Side-chain swaps in a nanobody against a gamma-butyrobetaine hydroxylase-like domain

The target was a gamma-butyrobetaine hydroxylase-like N-terminal domain-containing protein from Planctomycetia, with this sequence: MDAPKSIEASRDDRELRITWNDGHQSAYGFKYLREQCQCAQCVDEITGELLLDPDSVPTDIQINDAKLVGNYALKIIWSNGHDTGLYTWIRLRELCHSSTGQQPPTGTDD

The binder was a nanobody, and its starting sequence was: QVQLQESGGGLVQPGGSLRLSCAASGTIDNYIALGWYRQAPGKERELVASIFNGIGTNYAESVEGRFTISRDNVKNTLYLQMNSLKPEDTAMYYCRDDLRGSWGQGTQVTVSS

A model of the two together, with the target as the first chain:
């Protein structure tokens, strides 16, 4: 999966926006994106159990920084100090496809 | 903390060229999503061009083919090359870190005869 064409964070809307090379556009709420972290602190490596308590994620969480990891992923440093989250471009595209633009009862949409 | 400083604005005749610079603190490789924005008097600030990881670029329709965004990692600088300038390009131009949301102070570009 190639890196996207552009990426932008909106602090006011609390969402990350991606324009992909095929022209598709994605938007991810910050709280939703933080809740989808698959690092070893958030998901048990052996059992797959969710270790992250969703209620521990502030609704006003922000992206403080982000870094590329090779050509395949974005590492996000969150305002609450969590910095081990790595999001591959494949994962980010899958997260967009798993949402139809409708907000889940307790989560965020696409 | 991001520190962004624009320069290179000025007065230029229609059809002319300018190159804007945005100096970034630290290494510019730490700035993976950067953009140039502009605000004309009485208008909202608008995206002019953005660059992702040195290769992904996006341009407003009104400037495509005339403006080129680029970056120089040795000089820690983001550039906007503006060719074939028109009076409607007159605005305050800002660079922005599109992930951290940080802005420079702006540099004025005025295109008039």
């Amino acid at each position: 999966m190639d890196a996207p064409k552009s990426i932008e964070a909106s602090r006011d809307d609390r969402e990350l926006r991606i324009t992909w090379n095929d022209g598709h556009q994605s938007a991810y709420g910050f709280k939703y994106l933080r809740e989808q972290c698959q690092c070893a602190q958030c998901v048990d490596e052996i059992t797959g159990e969710l270790l992250l308590d969703p209620d521990s994620v502030p609704t006003d969480i922000q992206i403080n920084d982000a870094k590329l990891v090779g050509n395949y992923a974005l590492k996000i440093i969150w305002s609450n100090g969590h910095d081990t989250g790595l999001y591959t471009w494949i994962r980010l595209r899958e997260l967009c496809h798993s949402s139809t633009g409708q907000q889940p009862p307790t989560g965020t949409d696409d | 903390q991001v520190q962004l400083q624009e320069s290179g604005g000025g007065l230029v005749q229609p059809g002319g060229s300018l190159r804007l610079s945005c100096a970034a603190s630290g290494t510019i490789d730490n700035y993976i999503a950067l953009g140039w924005y502009r605000q004309a008097p009485g208008k909202e600030r608008e995206l002019v061009a953005s660059i992702f990881n040195g290769i992904g670029t996006n341009y407003a329709e009104s400037v495509e083919g005339r403006f080129t965004i680029s970056r120089d990692n040795v000089k820690n600088t983001l550039y906007l090359q503006m060719n074939s300038l028109k009076p409607e390009d007159t605005a305050m131009y800002y660079c922005r870190d599109d992930l951290r949301g940080s802005w420079g102070q702006g540099t004025q570009v005025t295109v008039s005869s």

The site on the target comprised two strand segments, K5 to A9 and N64 to L68, along with neighbours including P4 and R11 in loops and W89 in a helix. Residues are numbered sequentially along each chain, without an antibody scheme. All structures and binding outcomes were computed by a model, and none was measured in the laboratory.

The first candidate carried F52Y in CDR2, where the binder's phenylalanine lay against target P4, I7, L68 and W89. Taken alone, the swap was predicted to bind less tightly than the starting design. No reliable pose emerged, though the added hydroxyl may have been hard to accommodate among these nonpolar side chains.

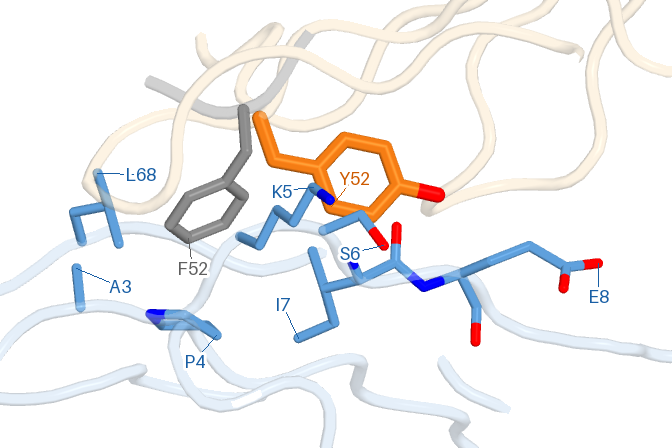
F52Y laid onto the earlier design's pose near target P4, I7 and L68, with the old side chain gray, the new one orange and target residues blue. Only one of the repeated predictions is pictured each time, with dashes for its possible hydrogen bonds; the text goes by what most predictions agree on, which may be fewer bonds.

G56D replaced a CDR2 glycine that only grazed target K5. The prediction, in short, was little change in binding, and the starting design was retained. The aspartate merely brushed target P4 and K5, apparently too peripheral to form a salt bridge with the lysine.

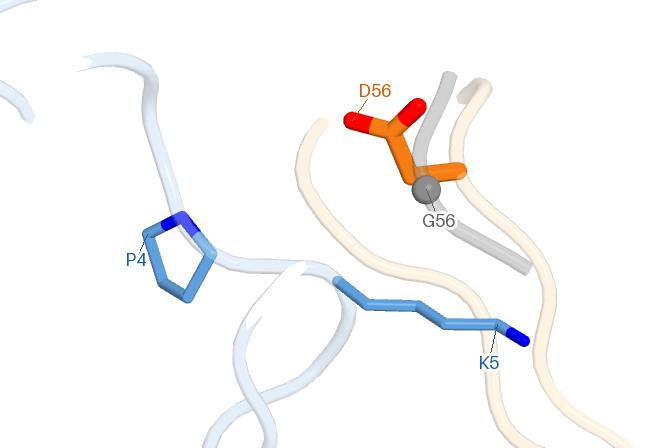
G56D beside target P4 and K5.

L99I altered a CDR3 leucine that rested on target I7. When introduced into the binder, it greatly improved predicted binding, and this candidate became the best design so far. The isoleucine lay against target D65 and A66 instead. Because the two side chains match in size and are both nonpolar, the gain probably came from shape, with branching nearer the backbone suiting the second strand segment.

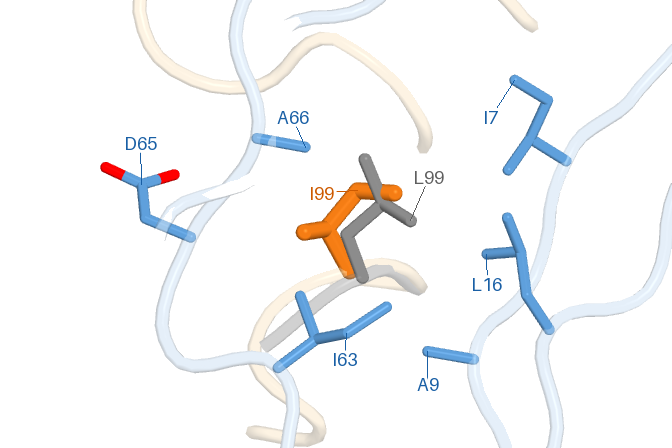
L99I among target I7, A9, D65 and A66.

D98I was made on the L99I design. The binder's aspartate, in CDR3, touched target E8 and shared a backbone-to-backbone hydrogen bond with target A9. In this variant the modelled hold on the target was far weaker, and the swap was dropped. There was no dependable pose to inspect, but branching so close to the main chain may have disturbed the backbone pairing.

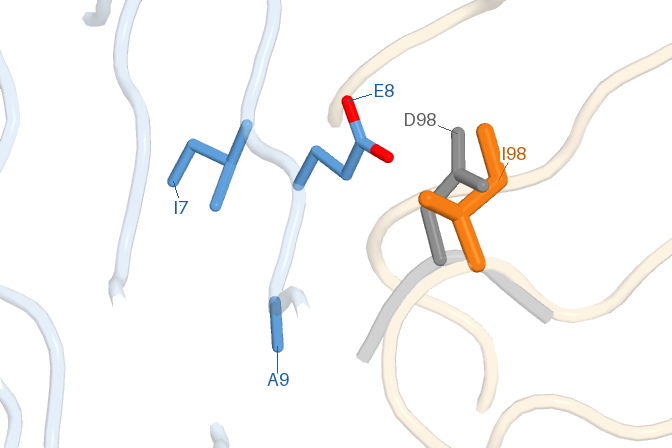
D98I next to target I7, E8 and A9.

The next candidate combined G56D+R100N. Binder G56 had scarcely reached target K5, while R100 in CDR3 formed a salt bridge with target D65. Taken together, the swaps were expected to bind less tightly than the best design so far, and neither was kept. D56 again skimmed target P4 and K5, and N100 touched target N64 and made a backbone hydrogen bond to target R11. Since G56D alone had been neutral in the starting design, the lost salt bridge was the likelier cause.

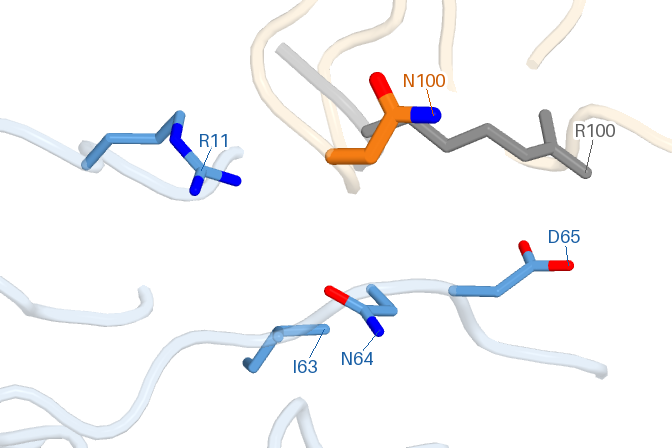
R100N with target R11, N64 and D65.

F52W changed the phenylalanine that, in the L99I design, contacted target P4, S6, I7, L68 and W89. The computed result was much worse binding, so the phenylalanine stayed. Tryptophan retained those neighbours, reached target A3 and hydrogen-bonded to the backbone of target P4. These contacts did not explain the loss, although the larger ring may have kept the rest of the binder from seating well.

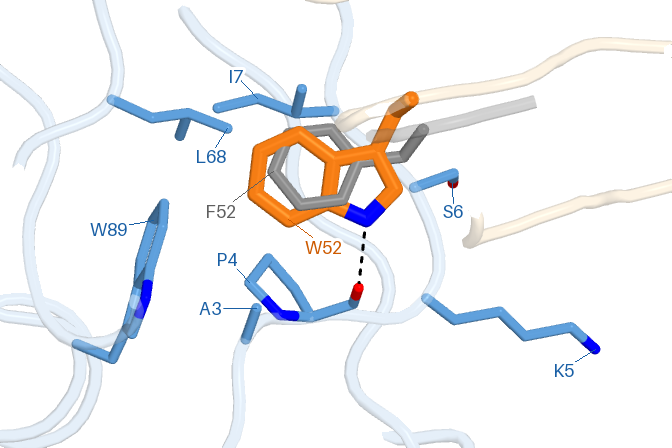
F52W among target A3, P4, I7, L68 and W89.

N53S+D98L changed two loops at once. Binder N53 in CDR2 leaned on target L68, and D98 lay against target E8 while pairing its backbone with A9. Introducing both improved predicted binding, and they joined L99I in the best design so far. S53 and L98 preserved their predecessors' contacts, although binder R96 lost a hydrogen bond to the backbone of target A9. Leucine may have removed an unfavorable negative charge beside target E8 without the close branching of isoleucine. Neither swap was tested alone, however, so neither could be given the credit.

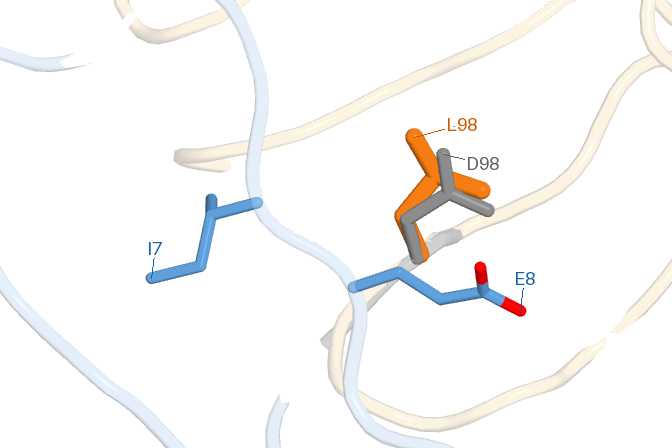
D98L beside target I7 and E8.

G101Q replaced a CDR3 glycine in faint contact with target R11. The variant's predicted hold was weaker, and it was set aside. The glutamine lay along target A9, S10 and R11 and hydrogen-bonded to the R11 backbone, while binder Y37 gained a hydrogen bond to target E8. The added contacts did not account for the result; the loop may have needed the flexibility of glycine.

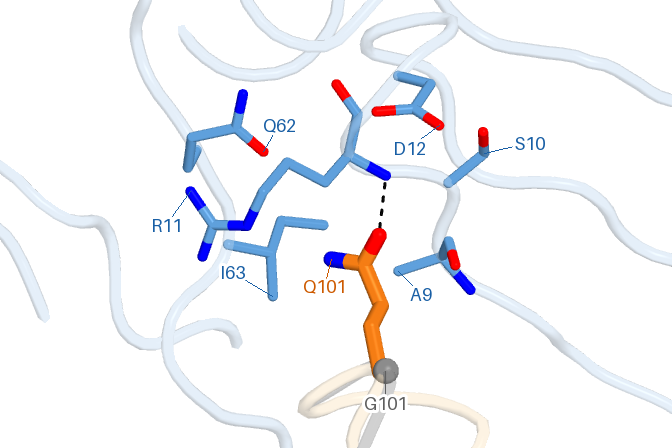
G101Q near target A9, S10 and R11.

S50Y altered a CDR2 serine that just reached target S6. On its own, the swap was predicted to bind far less tightly than the best design so far, and it was discarded. The model could not place this binder with confidence. Plausibly, there was too little room for an aromatic ring facing the target's strand.

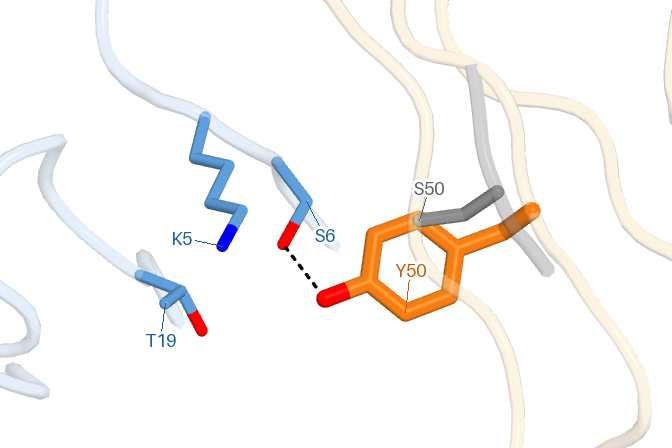
S50Y near target K5, S6 and T19.

F52V replaced the ring that sat against target P4, I7, L68 and W89. In brief, binding was predicted to be better, and the swap was added to the best design so far. Valine contacted target S6, I7 and L68. Elsewhere, binder I55 settled against target P4 and L68, and binder N30 gained a hydrogen bond to target K67. The smaller side chain probably let neighbouring residues approach the target, which would also fit the losses with tyrosine and tryptophan.

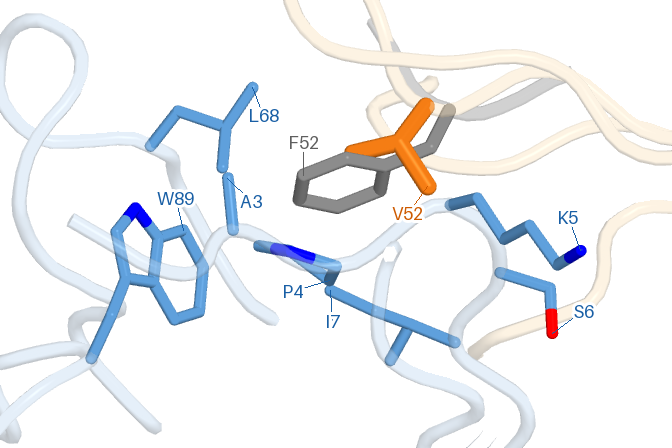
F52V among target P4, S6, I7, L68 and W89.

G56A was made on the design now carrying V52, where the glycine lightly touched target P4 and K5. Its introduction had essentially no effect on predicted binding, and it was not carried forward. The alanine rested against target K5, but a methyl group at the rim of the site presumably buried too little surface to matter.

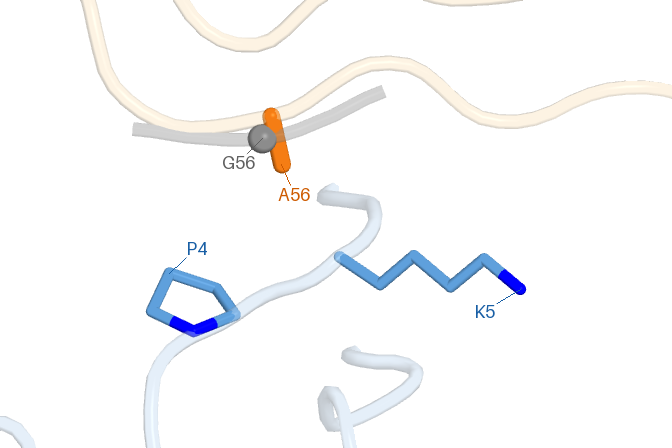
G56A beside target P4 and K5.

N30D changed the CDR1 asparagine that hydrogen-bonded to target K67. The variant's computed hold was about the same, and the asparagine was retained. Despite its complementary charge, the aspartate made no lasting contact with the target. This suggested that the original hydrogen bond contributed little, as is common for exposed bonds that compete with water.

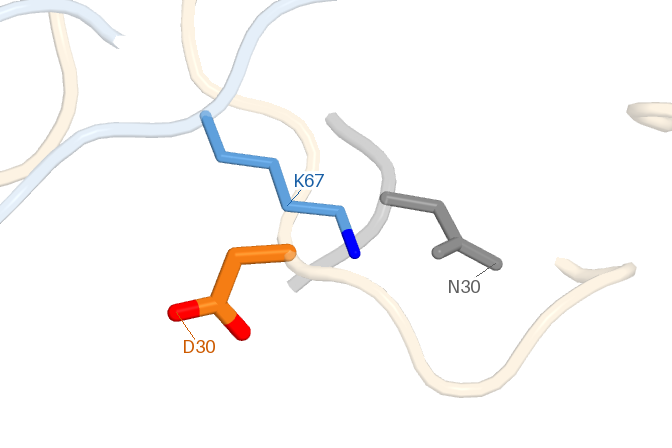
N30D near target K67.

V52L replaced the valine lying against target S6, I7 and L68. By itself, the swap was expected to bind about as tightly as the best design so far, which remained unchanged. Leucine touched target P4 and I7, and the bond between binder N30 and target K67 disappeared. The position thus appeared to accept either aliphatic side chain.

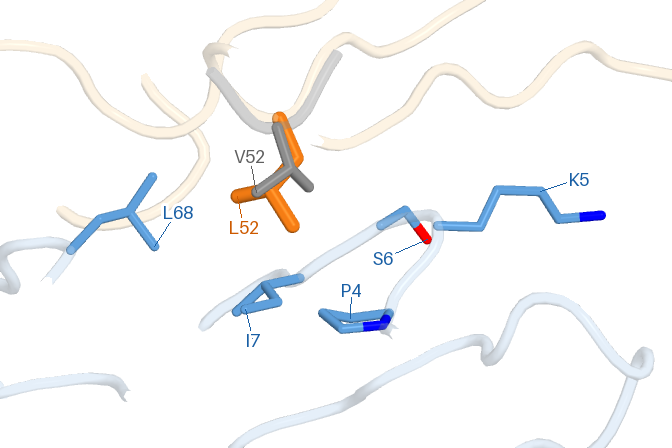
V52L among target P4, S6, I7 and L68.

V52W altered the same valine, with its contacts to target S6, I7 and L68. The short answer from the model was far worse binding, and valine was kept. Tryptophan spread across target A3, P4, I7, L68 and W89 and hydrogen-bonded to the P4 backbone. Meanwhile, binder I32 lost contact with target L68, I55 with target P4, and N30 with target K67. The bulky ring seemed to make its own contacts at its neighbours' expense.

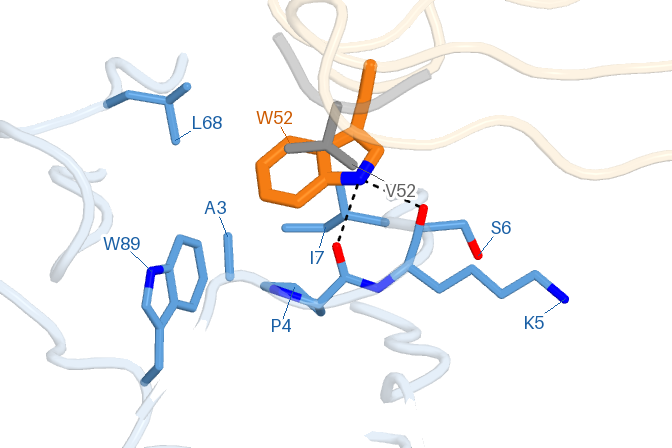
V52W among target A3, P4, I7, L68 and W89.

I32T changed a CDR1 isoleucine that covered target A66, K67 and L68. Once introduced, it left predicted binding roughly as it was, and it was not adopted. Threonine still touched target L68 and hydrogen-bonded to the backbone of target A66, while the link from binder N30 to target K67 became a backbone hydrogen bond. The new polar contact may have offset the reduced nonpolar surface.

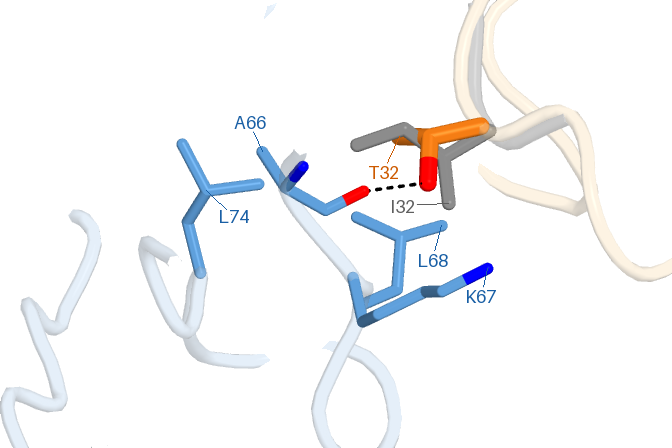
I32T beside target A66, K67 and L68.

G56Y replaced the glycine at the fringe of target P4 and K5. In this variant the predicted hold was weaker, and the glycine stayed. Tyrosine reached target D2 and A3, but binder I55 came away from target P4 and L68, and binder N30 lost its bond to target K67. Unlike the smaller alanine and aspartate, the ring probably displaced the loop.

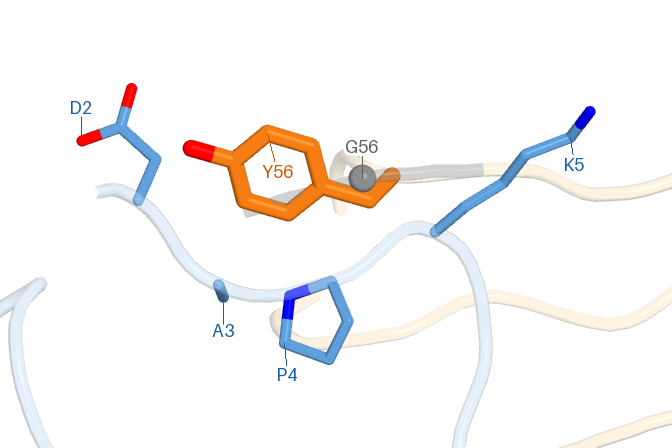
G56Y near target D2, A3, P4 and K5.

The best design overall carried F52V+N53S+D98L+L99I. It had a confidently modelled interface and was predicted to bind far better than the starting design. Its sequence was: QVQLQESGGGLVQPGGSLRLSCAASGTIDNYIALGWYRQAPGKERELVASIVSGIGTNYAESVEGRFTISRDNVKNTLYLQMNSLKPEDTAMYYCRDLIRGSWGQGTQVTVSS

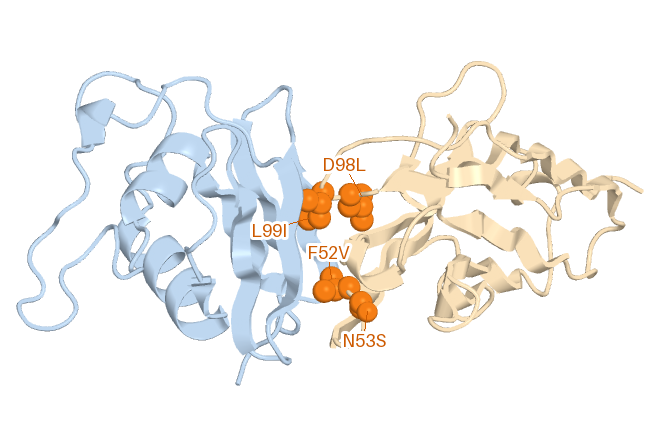
The final complex, with the target pale blue, the binder pale orange and the side chains that differ from the start shown as orange spheres.

Against this target, the predictions favored nonpolar side chains of the right shape, flanked by complementary charges. In CDR3, that meant isoleucine at 99 against target D65 and A66, and arginine at 100 paired with target D65, despite the like charge of target K67 nearby. Binder R96, never varied, formed a salt bridge with target E8. Leucine at 98, tested only alongside serine at 53, preserved the backbone pairing with target A9. In CDR2, the predictions favored valine or leucine at 52 against target I7, with valine leaving room for binder I55 to meet target P4, L68, N71 and W89. Position 32 accepted isoleucine or threonine beside target L68, position 30 asparagine or aspartate, and position 56 glycine, alanine or aspartate. The predictions disfavored tyrosine at 50, 52 or 56, tryptophan at 52, isoleucine at 98, glutamine at 101 and probably the loss of R100, even where the new side chain added contacts of its own.